Stringent starvation protein A is a bacterial protein, and the binder here is a nanobody of 117 residues. The site is formed mainly by two helical stretches of the target and their adjoining loops, with hydrophobic side chains interspersed among charged ones.

Target sequence: MLELYHASGSLCSQKVKLVLAEKNLEWKSHPLNLLTFENLQPSYIQLNSKGVVPTLIHNDKVITDSAIIIRYLDEQFLHPKLTPAEPAFVEKMSYWIGLQDKFPMVELIYGNFRGIEGLVLRRSVQIKERLIPKLMQANSGLKEQYAAKLKDVNQLNSTIRNAKEIESINAKIEPLLEQLDEQLRQTDWLCGTTYSLADTVWTAVLNWLDELKFGYLWADNKHPALRAYFNRLKARPSFITAIKSDEMPLPMILAGLRRIFLSI

Starting nanobody: EVQLVESGGGLVQPGGSLTLSCAASGFLSDILVTAWYRQAPGKKRELVAYILLDGFIGYMKSVKGRFTISRDNAKNSVYLQMNSLRAEDTAVYYCAALGLRILKSYWGQGTLVTVSS

Folding the sequences together gives this model.
């Protein structure tokens, strides 16, 4: 039995949901409301010490880190296989997954929204800075976990308030897309002729870049192989299941907005 | 797409009252939050009042008790009743909305409120 702790709009949750959809796997959903800080509850920190989504549970095994989770799923459920047979292409798959893992997508997302949505995200970070110390004090057995989380939250808050840091992050997008376009001029998928875990990862990334209005980077005469690739990704049934249908229930949205706006 | 048009701004004496209106058109089932913001000269835009889809309402501290936000679903309009106006309430007032399907804010063009003795 597969169970997934996840959140709507979470890039890392979407990577796992894409793999689950590609393999037609059934799973029990445990949605977390990140705007009411359910990921910071002590019971969740005990499952995922970094206080992030996703977390997979399979036969009482607790597996964290989306890159580890998607590899685990491909090893346990072989139809279809999402890892190339050739060792060189496996190394290429690891390269593309690692390239995304090192890119600061959270900072990109939080730093590029300007309206009410940006206000919501920035206030959520400020609230976490106040909330985590209280959770640490009330939960002595989890102090190190909460201390590490607080450090990450402080860094995020610093980065998203620094326009030059956000500009520097934004400037790294096009070089990444150039690498993808160069590979995709040679092959239909990032690791050759077959769809792999690398493509699931970059589906979530490209969709988020489009949501953030970076789609101009593959419009007109720019990166035409990448544009065709993203259209192929969007045409897959897994995209509808894992990305387009990835909606937070309205009651959860309203509860989150109340928490963010009331927690002055 | 959602389009927002503000009206009702003007010149008023301290202690006076004004009602601002925000008429919404377009794809209205997408609106989660409607809010009033204001921006005084040389200051950052600040949230004044909001109303959520389920009717929940909030106000910034300095206007609580003096301003009232309300919604008329039949007219697709949100109102800000401003009473006991003070000089520090002078600003351009903006209507904003947060959409459901596209996590995007929509903004009106603003209406000027001047409170002067």
């Amino acid at each position: 039995m597969l169970e997934l702790y996840h959140a709507s709009g979470s890039l890392c949750s979407q990577k796992v949901k894409l793999v689950l959809a590609e393999k037609n796997l059934e799973w029990k959903s445990h949605p977390l409301n990140l705007l009411t800080f359910e990921n910071l509850q002590p019971s969740y920190i005990q499952l995922n010490s970094k206080g992030v989504v996703p977390t997979l549970i399979h036969n009482d095994k607790v597996i964290t880190d989306s890159a580890i989770i998607i590899r685990y799923l491909d090893e346990q459920f072989l139809h279809p296989k999402l890892t190339p047979a050739e060792p060189a292409f496996v190394e290429k798959m690891s390269y593309w997954i690692g390239l995304q893992d090192k890119f600061p997508m959270v900072e990109l997302i939080y730093g590029n929204f300007r309206g009410i949505e940006g206000l919501v995200l920035r206030r959520s970070v400020q609230i976490k800075e106040r909330l985590i110390p209280k959770l640490m004090q009330a939960n002595s057995g989890l102090k190190e976990q909460y201390a590490a989380k607080l450090k990450d939250v402080n860094q995020l808050n610093s980065t998203i308030r620094n326009a030059k840091e956000i500009e520097s992050i934004n400037a790294k997008i096009e070089p990444l897309l150039e690498q993808l376009d160069e590979q995709l001029r040679q092959t239909d998928w990032l690791c050759g002729t077959t769809y792999s875990l690398a493509d699931t990862v970059w589906t979530a990334v490209l969709n988020w870049l489009d949501e953030l209005k970076f789609g101009y980077l593959w419009a007109d005469n720019k990166h035409p192989a990448l544009r065709a690739y993203f259209n192929r990704l969007k045409a897959r049934p897994s995209f509808i299941t894992a990305i387009k249908s990835d909606e937070m229930p309205l009651p959860m949205i309203l509860a989150g907005l109340r928490r963010i706006f009331l927690s002055i | 797409e959602v389009q927002l048009v503000e009206s009702g701004g003007g010149l008023v004496q301290p202690g006076g009252s004004l009602t601002l209106s925000c008429a919404a058109s377009g794809f209205l089932s997408d609106i989660l939050v409607t809010a009033w913001y204001r921006q005084a000269p040389g200051k950052k835009r600040e949230l004044v009042a909001y109303i959520l889809l389920d009717g929940f309402i909030g106000y910034m501290k300095s206007v609580k008790g003096r301003f009232t936000i309300s919604r008329d679903n039949a007219k697709n309009s949100v109102y800000l009743q401003m009473n006991s106006l003070r000089a520090e309430d002078t600003a351009v007032y903006y209507c904003a909305a947060l959409g459901l399907r596209i996590l995007k804010s929509y903004w009106g063009q603003g209406t000027l409120v001047t409170v002067s003795s």

One side of the site includes target Ile116, Glu117 and Leu119, and the other runs from Glu247 to Ile264. Numbering is sequential along each chain and follows no antibody scheme. All structures and outcomes here are computed, not measured. Each trial is compared with the reference, the best design so far, which at first is the starting nanobody.

## Trial 1: L98F

Leu98, in the binder's CDR3, rests against target Ile116 and Glu117. Replacing it with phenylalanine is predicted to weaken binding. The variant has no reliable modelled pose, so its contacts are unknown, but a rigid ring may fit this spot less well than leucine.

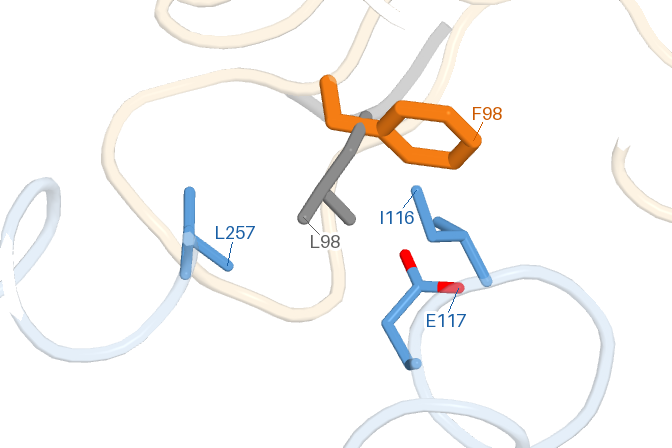
L98F beside target Ile116, Glu117 and Leu257, with the old side chain in gray, the new one in orange and the target's residues in blue. These views use one predicted model apiece and draw its polar contacts as dashes; only those that persist from model to model count as bonds in the text.

## Trial 2: A97I

The neighboring binder residue, Ala97, only grazes target Ile116. With isoleucine there, predicted binding is essentially unchanged, and the reference stays. The larger side chain still only grazes Ile116, so its bulk seems to add little. Elsewhere, binder Phe56 loses contact with target Leu262.

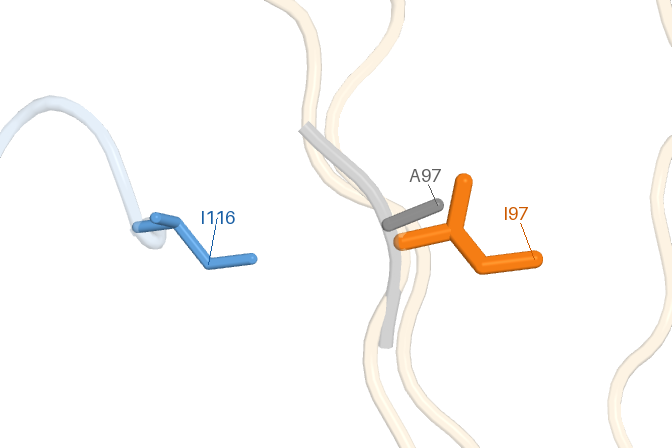
A97I next to target Ile116.

## Trial 3: S105A

Ser105 in CDR3 lies against target Gly115 and hydrogen-bonds to both Glu117 and the backbone of Ile116. The predicted effect of changing it to alanine is negative, and no dependable pose emerges. Alanine lacks the serine hydroxyl, which makes lost hydrogen bonding the likely cause.

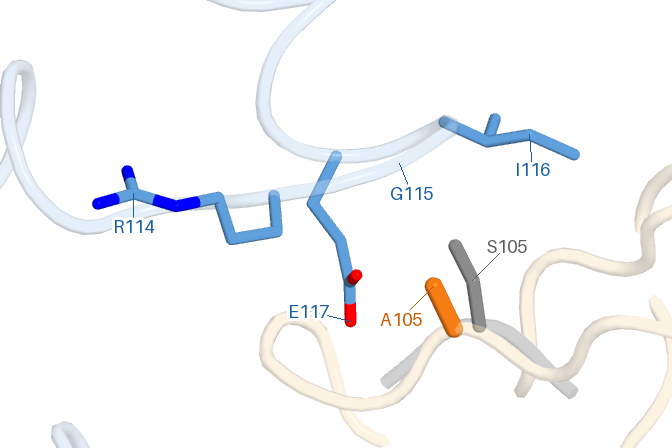
S105A alongside target Arg114, Gly115, Ile116 and Glu117.

## Trial 4: V33Y

Val33 in CDR1 makes only glancing contact with target Leu257. Tyrosine in its place is predicted to strengthen binding greatly, and this variant becomes the reference.

Tyr33 packs against target Ile116 and Phe261, one from each side of the site. Its long aromatic side chain probably fills a space that valine cannot span. The surrounding contacts shift too: binder Trp107 now meets target Ile116, binder Tyr37 and Ala96 stop packing there, and binder Phe56 leaves target Leu262.

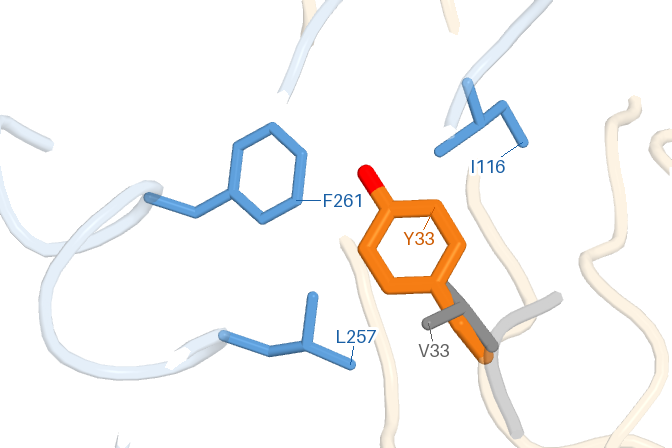
V33Y among target Ile116, Leu257 and Phe261.

## Trial 5: L100R

Leu100 in CDR3, which just brushes target Leu250, becomes arginine. The predicted effect is positive, so L100R joins V33Y in the reference.

Arg100 makes fuller contact with Leu250, although binder Leu52 no longer packs against target Leu254. Arginine has a long hydrocarbon stem, which may let it lean on a hydrophobic neighbor while keeping its charged tip in polar surroundings.

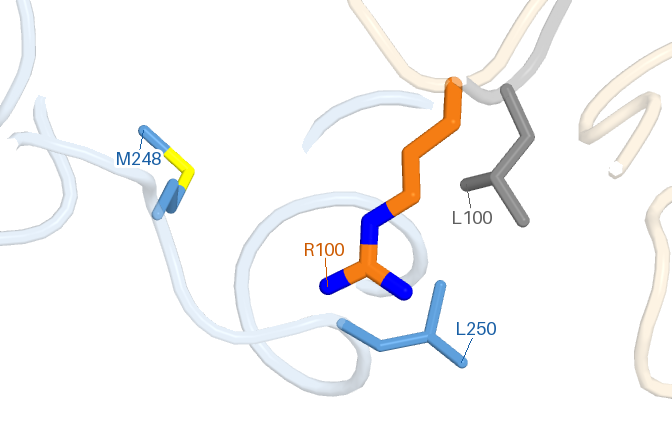
L100R near target Met248 and Leu250.

## Trial 6: D54T+F56I+I102Y+S105T

In CDR2, Asp54 sits against target Leu254 and Phe56 against target Arg258. In CDR3, Ile102 skims target Glu117, while Ser105 packs against target Ile116 and hydrogen-bonds to its backbone and to Glu117. Together, the four mutations are predicted to weaken binding severely.

The variant cannot be placed on the target with confidence. An extra methyl group at position 105 could disturb the hydrogen bonds, and losing the ring at 56 could cost packing, but no single mutation can be blamed.

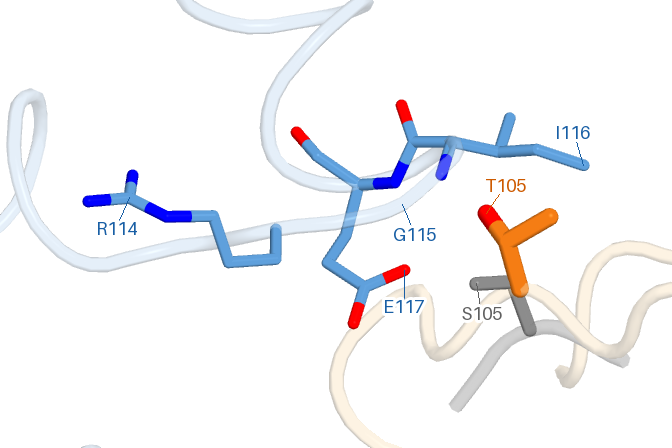
S105T, with the variant laid onto the earlier design's pose, beside target Arg114, Gly115, Ile116 and Glu117.

## Trial 7: L52Y

Leu52 in CDR2 nestles against target Leu257 and Arg258. Swapping it for tyrosine has a strongly negative predicted effect. There is no trustworthy pose to inspect, though one plausible reading is that the ring is too bulky for this position against the helix.

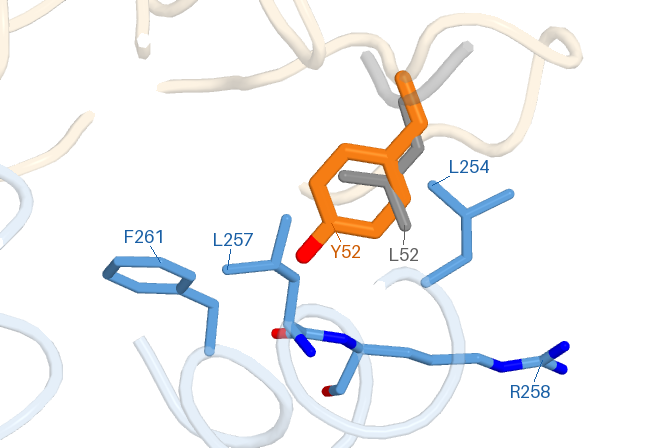
L52Y, with the variant laid onto the earlier design's pose, near target Leu254, Leu257, Arg258 and Phe261.

## Trial 8: L52F

The same binder leucine, in contact with target Leu257 and Arg258, now becomes phenylalanine. This mutation is predicted to weaken binding sharply.

Phe52 keeps both contacts and adds target Phe261. Binder Leu32 gains target Leu254 and binder Ile102 gains target Glu211, while binder Tyr37 loses target Leu119. The added contacts do not explain the result. Since both aromatic residues fare badly, ring size or shape is a likelier problem than the tyrosine hydroxyl.

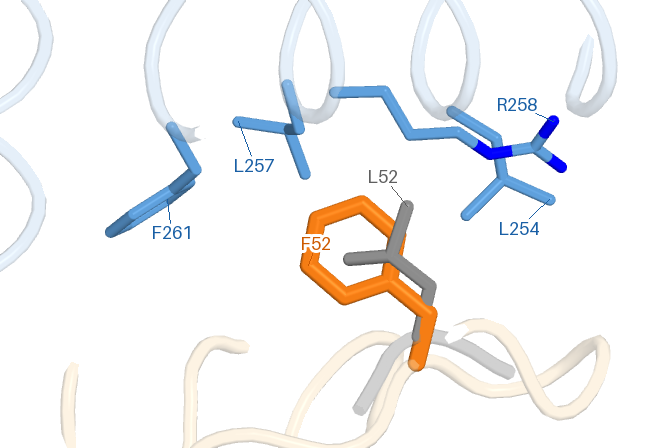
L52F against target Leu254, Leu257, Arg258 and Phe261.

## Trial 9: I102H

Histidine replaces Ile102, the CDR3 residue that scarcely reaches target Glu117. The predicted effect is neutral, and the mutation is not carried forward. His102 forms a hydrogen bond to target Glu211, but that bond may do little more than replace those both groups would make with water.

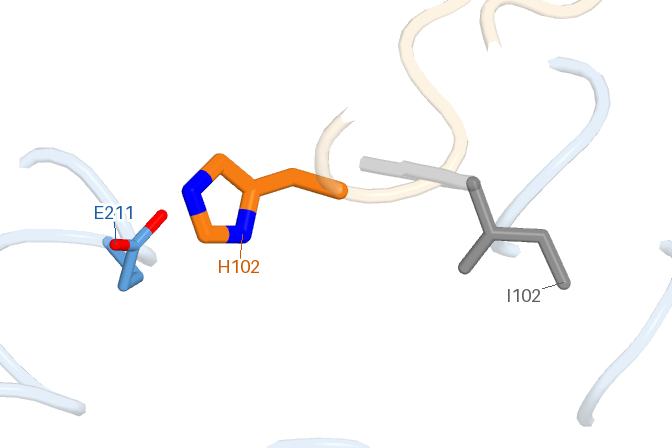
I102H, with the old binder laid onto the new pose, next to target Glu211.

## Trial 10: L32R

In the reference, Leu32 of CDR1 lightly touches target Leu250, Ile253, Leu254 and Leu257. Arginine here is predicted to weaken binding by a wide margin.

Arg32 packs against Leu250 and Ile253, and binder Arg100 gains a salt bridge to target Glu247. However, binder Ser105 loses its hydrogen bond to the backbone of target Ile116. That loss, along with the cost of bringing a charge onto a hydrophobic helix face, probably outweighs the gains.

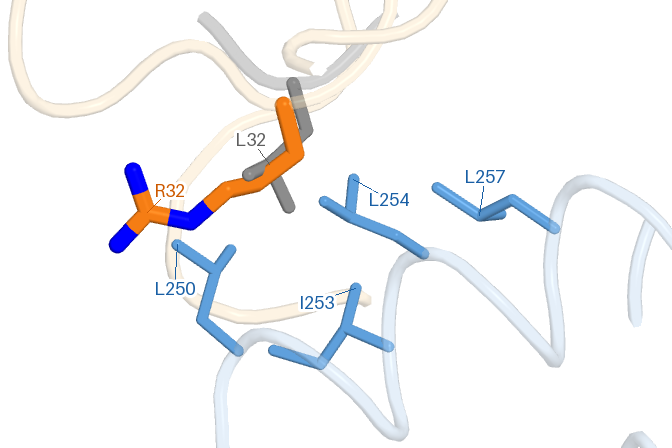
L32R facing target Leu250, Ile253, Leu254 and Leu257.

## Trial 11: G58L+A96L+R101K+I102H

Gly58 in CDR2 is in marginal contact with target Ile264. In CDR3, Ala96 and Ile102 graze target Ile116 and Glu117 respectively, and Arg101 has no consistent partner. The predicted effect of mutating all four is strongly negative.

Leu58 packs against target Leu262, Ser263 and Ile264, and Leu96 against target Ile116. Lys101 finds no steady partner, and His102 just reaches target Glu211. Meanwhile, binder Tyr33 and Trp107 both lose Ile116, and binder Tyr37 loses target Leu119. The new bulk may displace more useful packing, although the individual effects cannot be separated.

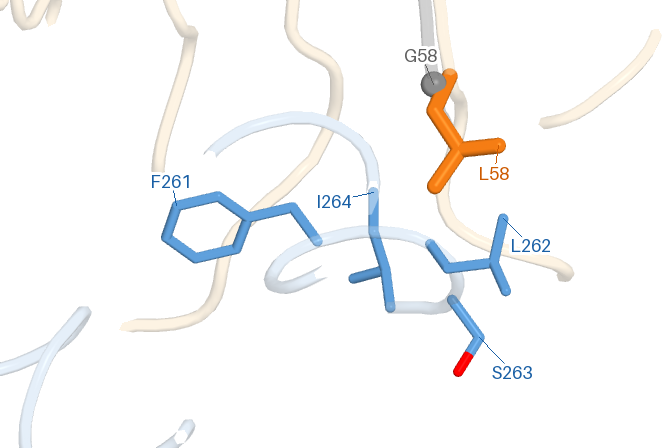
G58L beside target Phe261, Leu262, Ser263 and Ile264.

## Trial 12: Y33L

Binder Tyr33, which spans target Ile116 and Phe261, is changed to leucine. The substitution is predicted to weaken binding, so tyrosine stays.

Leu33 reaches both of the same partners, but binder Ser105 and Trp107 stop packing against Ile116, and binder Tyr37 loses target Leu119. The larger, flatter tyrosine seems to fill this space in a way that also keeps neighboring contacts seated.

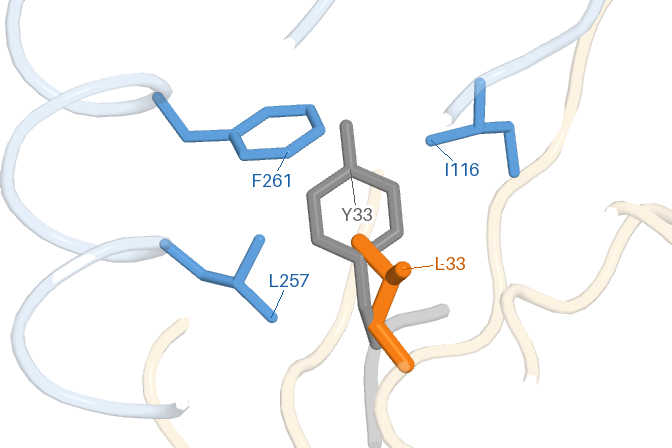
Y33L among target Ile116, Leu257 and Phe261.

## Trial 13: I102L

Binder Ile102, with its faint contact to target Glu117, becomes its isomer leucine. Predicted binding stays about level, and the reference is kept. Leu102 lies against target Glu211, and binder Arg101 forms a salt bridge with that same glutamate. As with histidine at this position, reaching Glu211 appears to bring little net benefit.

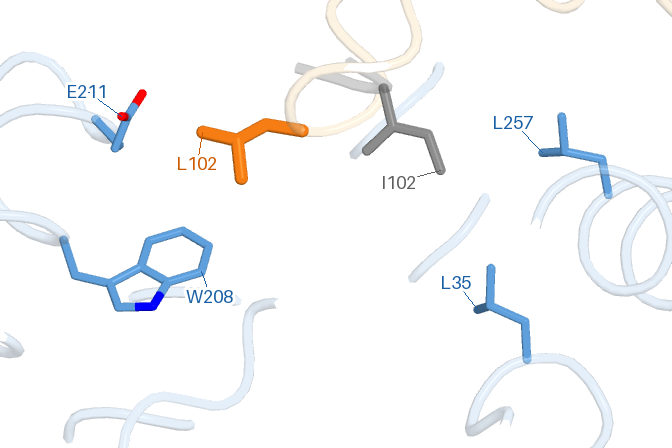
I102L with target Leu35, Trp208, Glu211 and Leu257.

## Trial 14: G99V+I102G+L103F+K104R

All four mutations fall in CDR3. Gly99 has no stable target contact, Ile102 and Lys104 brush target Glu117, and Leu103 rests on target Phe113 and Glu211. The combination is predicted to strengthen binding and becomes the reference.

Neither Val99 nor Gly102 holds a steady contact. Phe103 packs against target Glu117, and Arg104 sits near target Lys213, a pairing of like charges that would normally be unfavorable. These contacts do not readily explain the gain. Moving a glycine within the loop may allow a better conformation, but the credit belongs to the whole set.

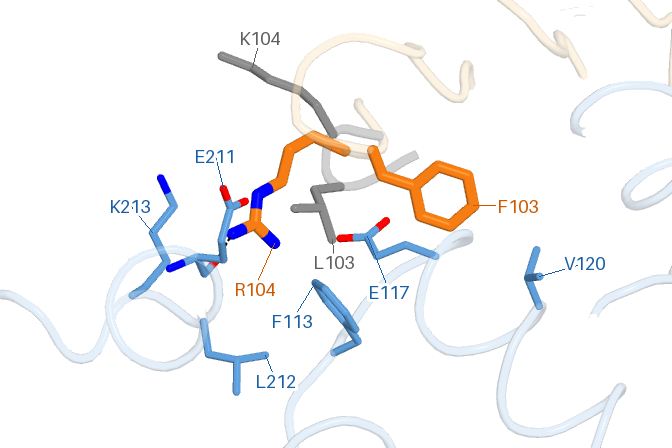
L103F+K104R near target Phe113, Glu117, Glu211 and Lys213.

## The best design

The best design overall carries V33Y+G99V+L100R+I102G+L103F+K104R. Its modelled interface is confident, and it is predicted to bind far more strongly than the starting nanobody.

Final sequence: EVQLVESGGGLVQPGGSLTLSCAASGFLSDILYTAWYRQAPGKKRELVAYILLDGFIGYMKSVKGRFTISRDNAKNSVYLQMNSLRAEDTAVYYCAALVRRGFRSYWGQGTLVTVSS

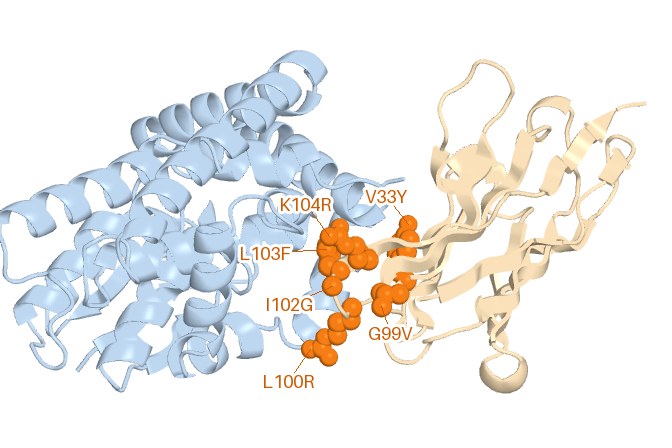
The whole final complex, with the target in pale blue, the binder in pale orange and the side chains that differ from the start as orange spheres.

## What this target wants from a binder

The predictions favor a binder that joins the two hydrophobic sides of the site. The clearest example is tyrosine at binder position 33, which spans target Ile116 and Phe261 and outperforms both valine and leucine. In the final model the binder's framework helps, with Tyr37 and Trp107 on target Ile116 and Leu47 joining CDR2's Tyr50 on target Phe261 and Ile264, although those binder positions are not varied here.

Around this core, the predictions favor leucine over the aromatic residues tried at binder positions 52 and 98, and over arginine at 32. Position 105 suits serine, whose small polar side chain can hydrogen-bond beside target Ile116 and Glu117. Arginine is favored at binder position 100, where in the final model it lies along target Leu250 and Ile253, forms a salt bridge with Glu247 and hydrogen-bonds to the backbone of Met248. Binder position 102 is tolerant, and the remaining CDR3 mutations are supported only as a group.

The changes to avoid, by these predictions, are rings at binder positions 52 and 98, a positive charge at 32 and loss of the hydroxyl at 105. New contacts also deserve caution when they come at the expense of existing ones around target Ile116 and Leu119.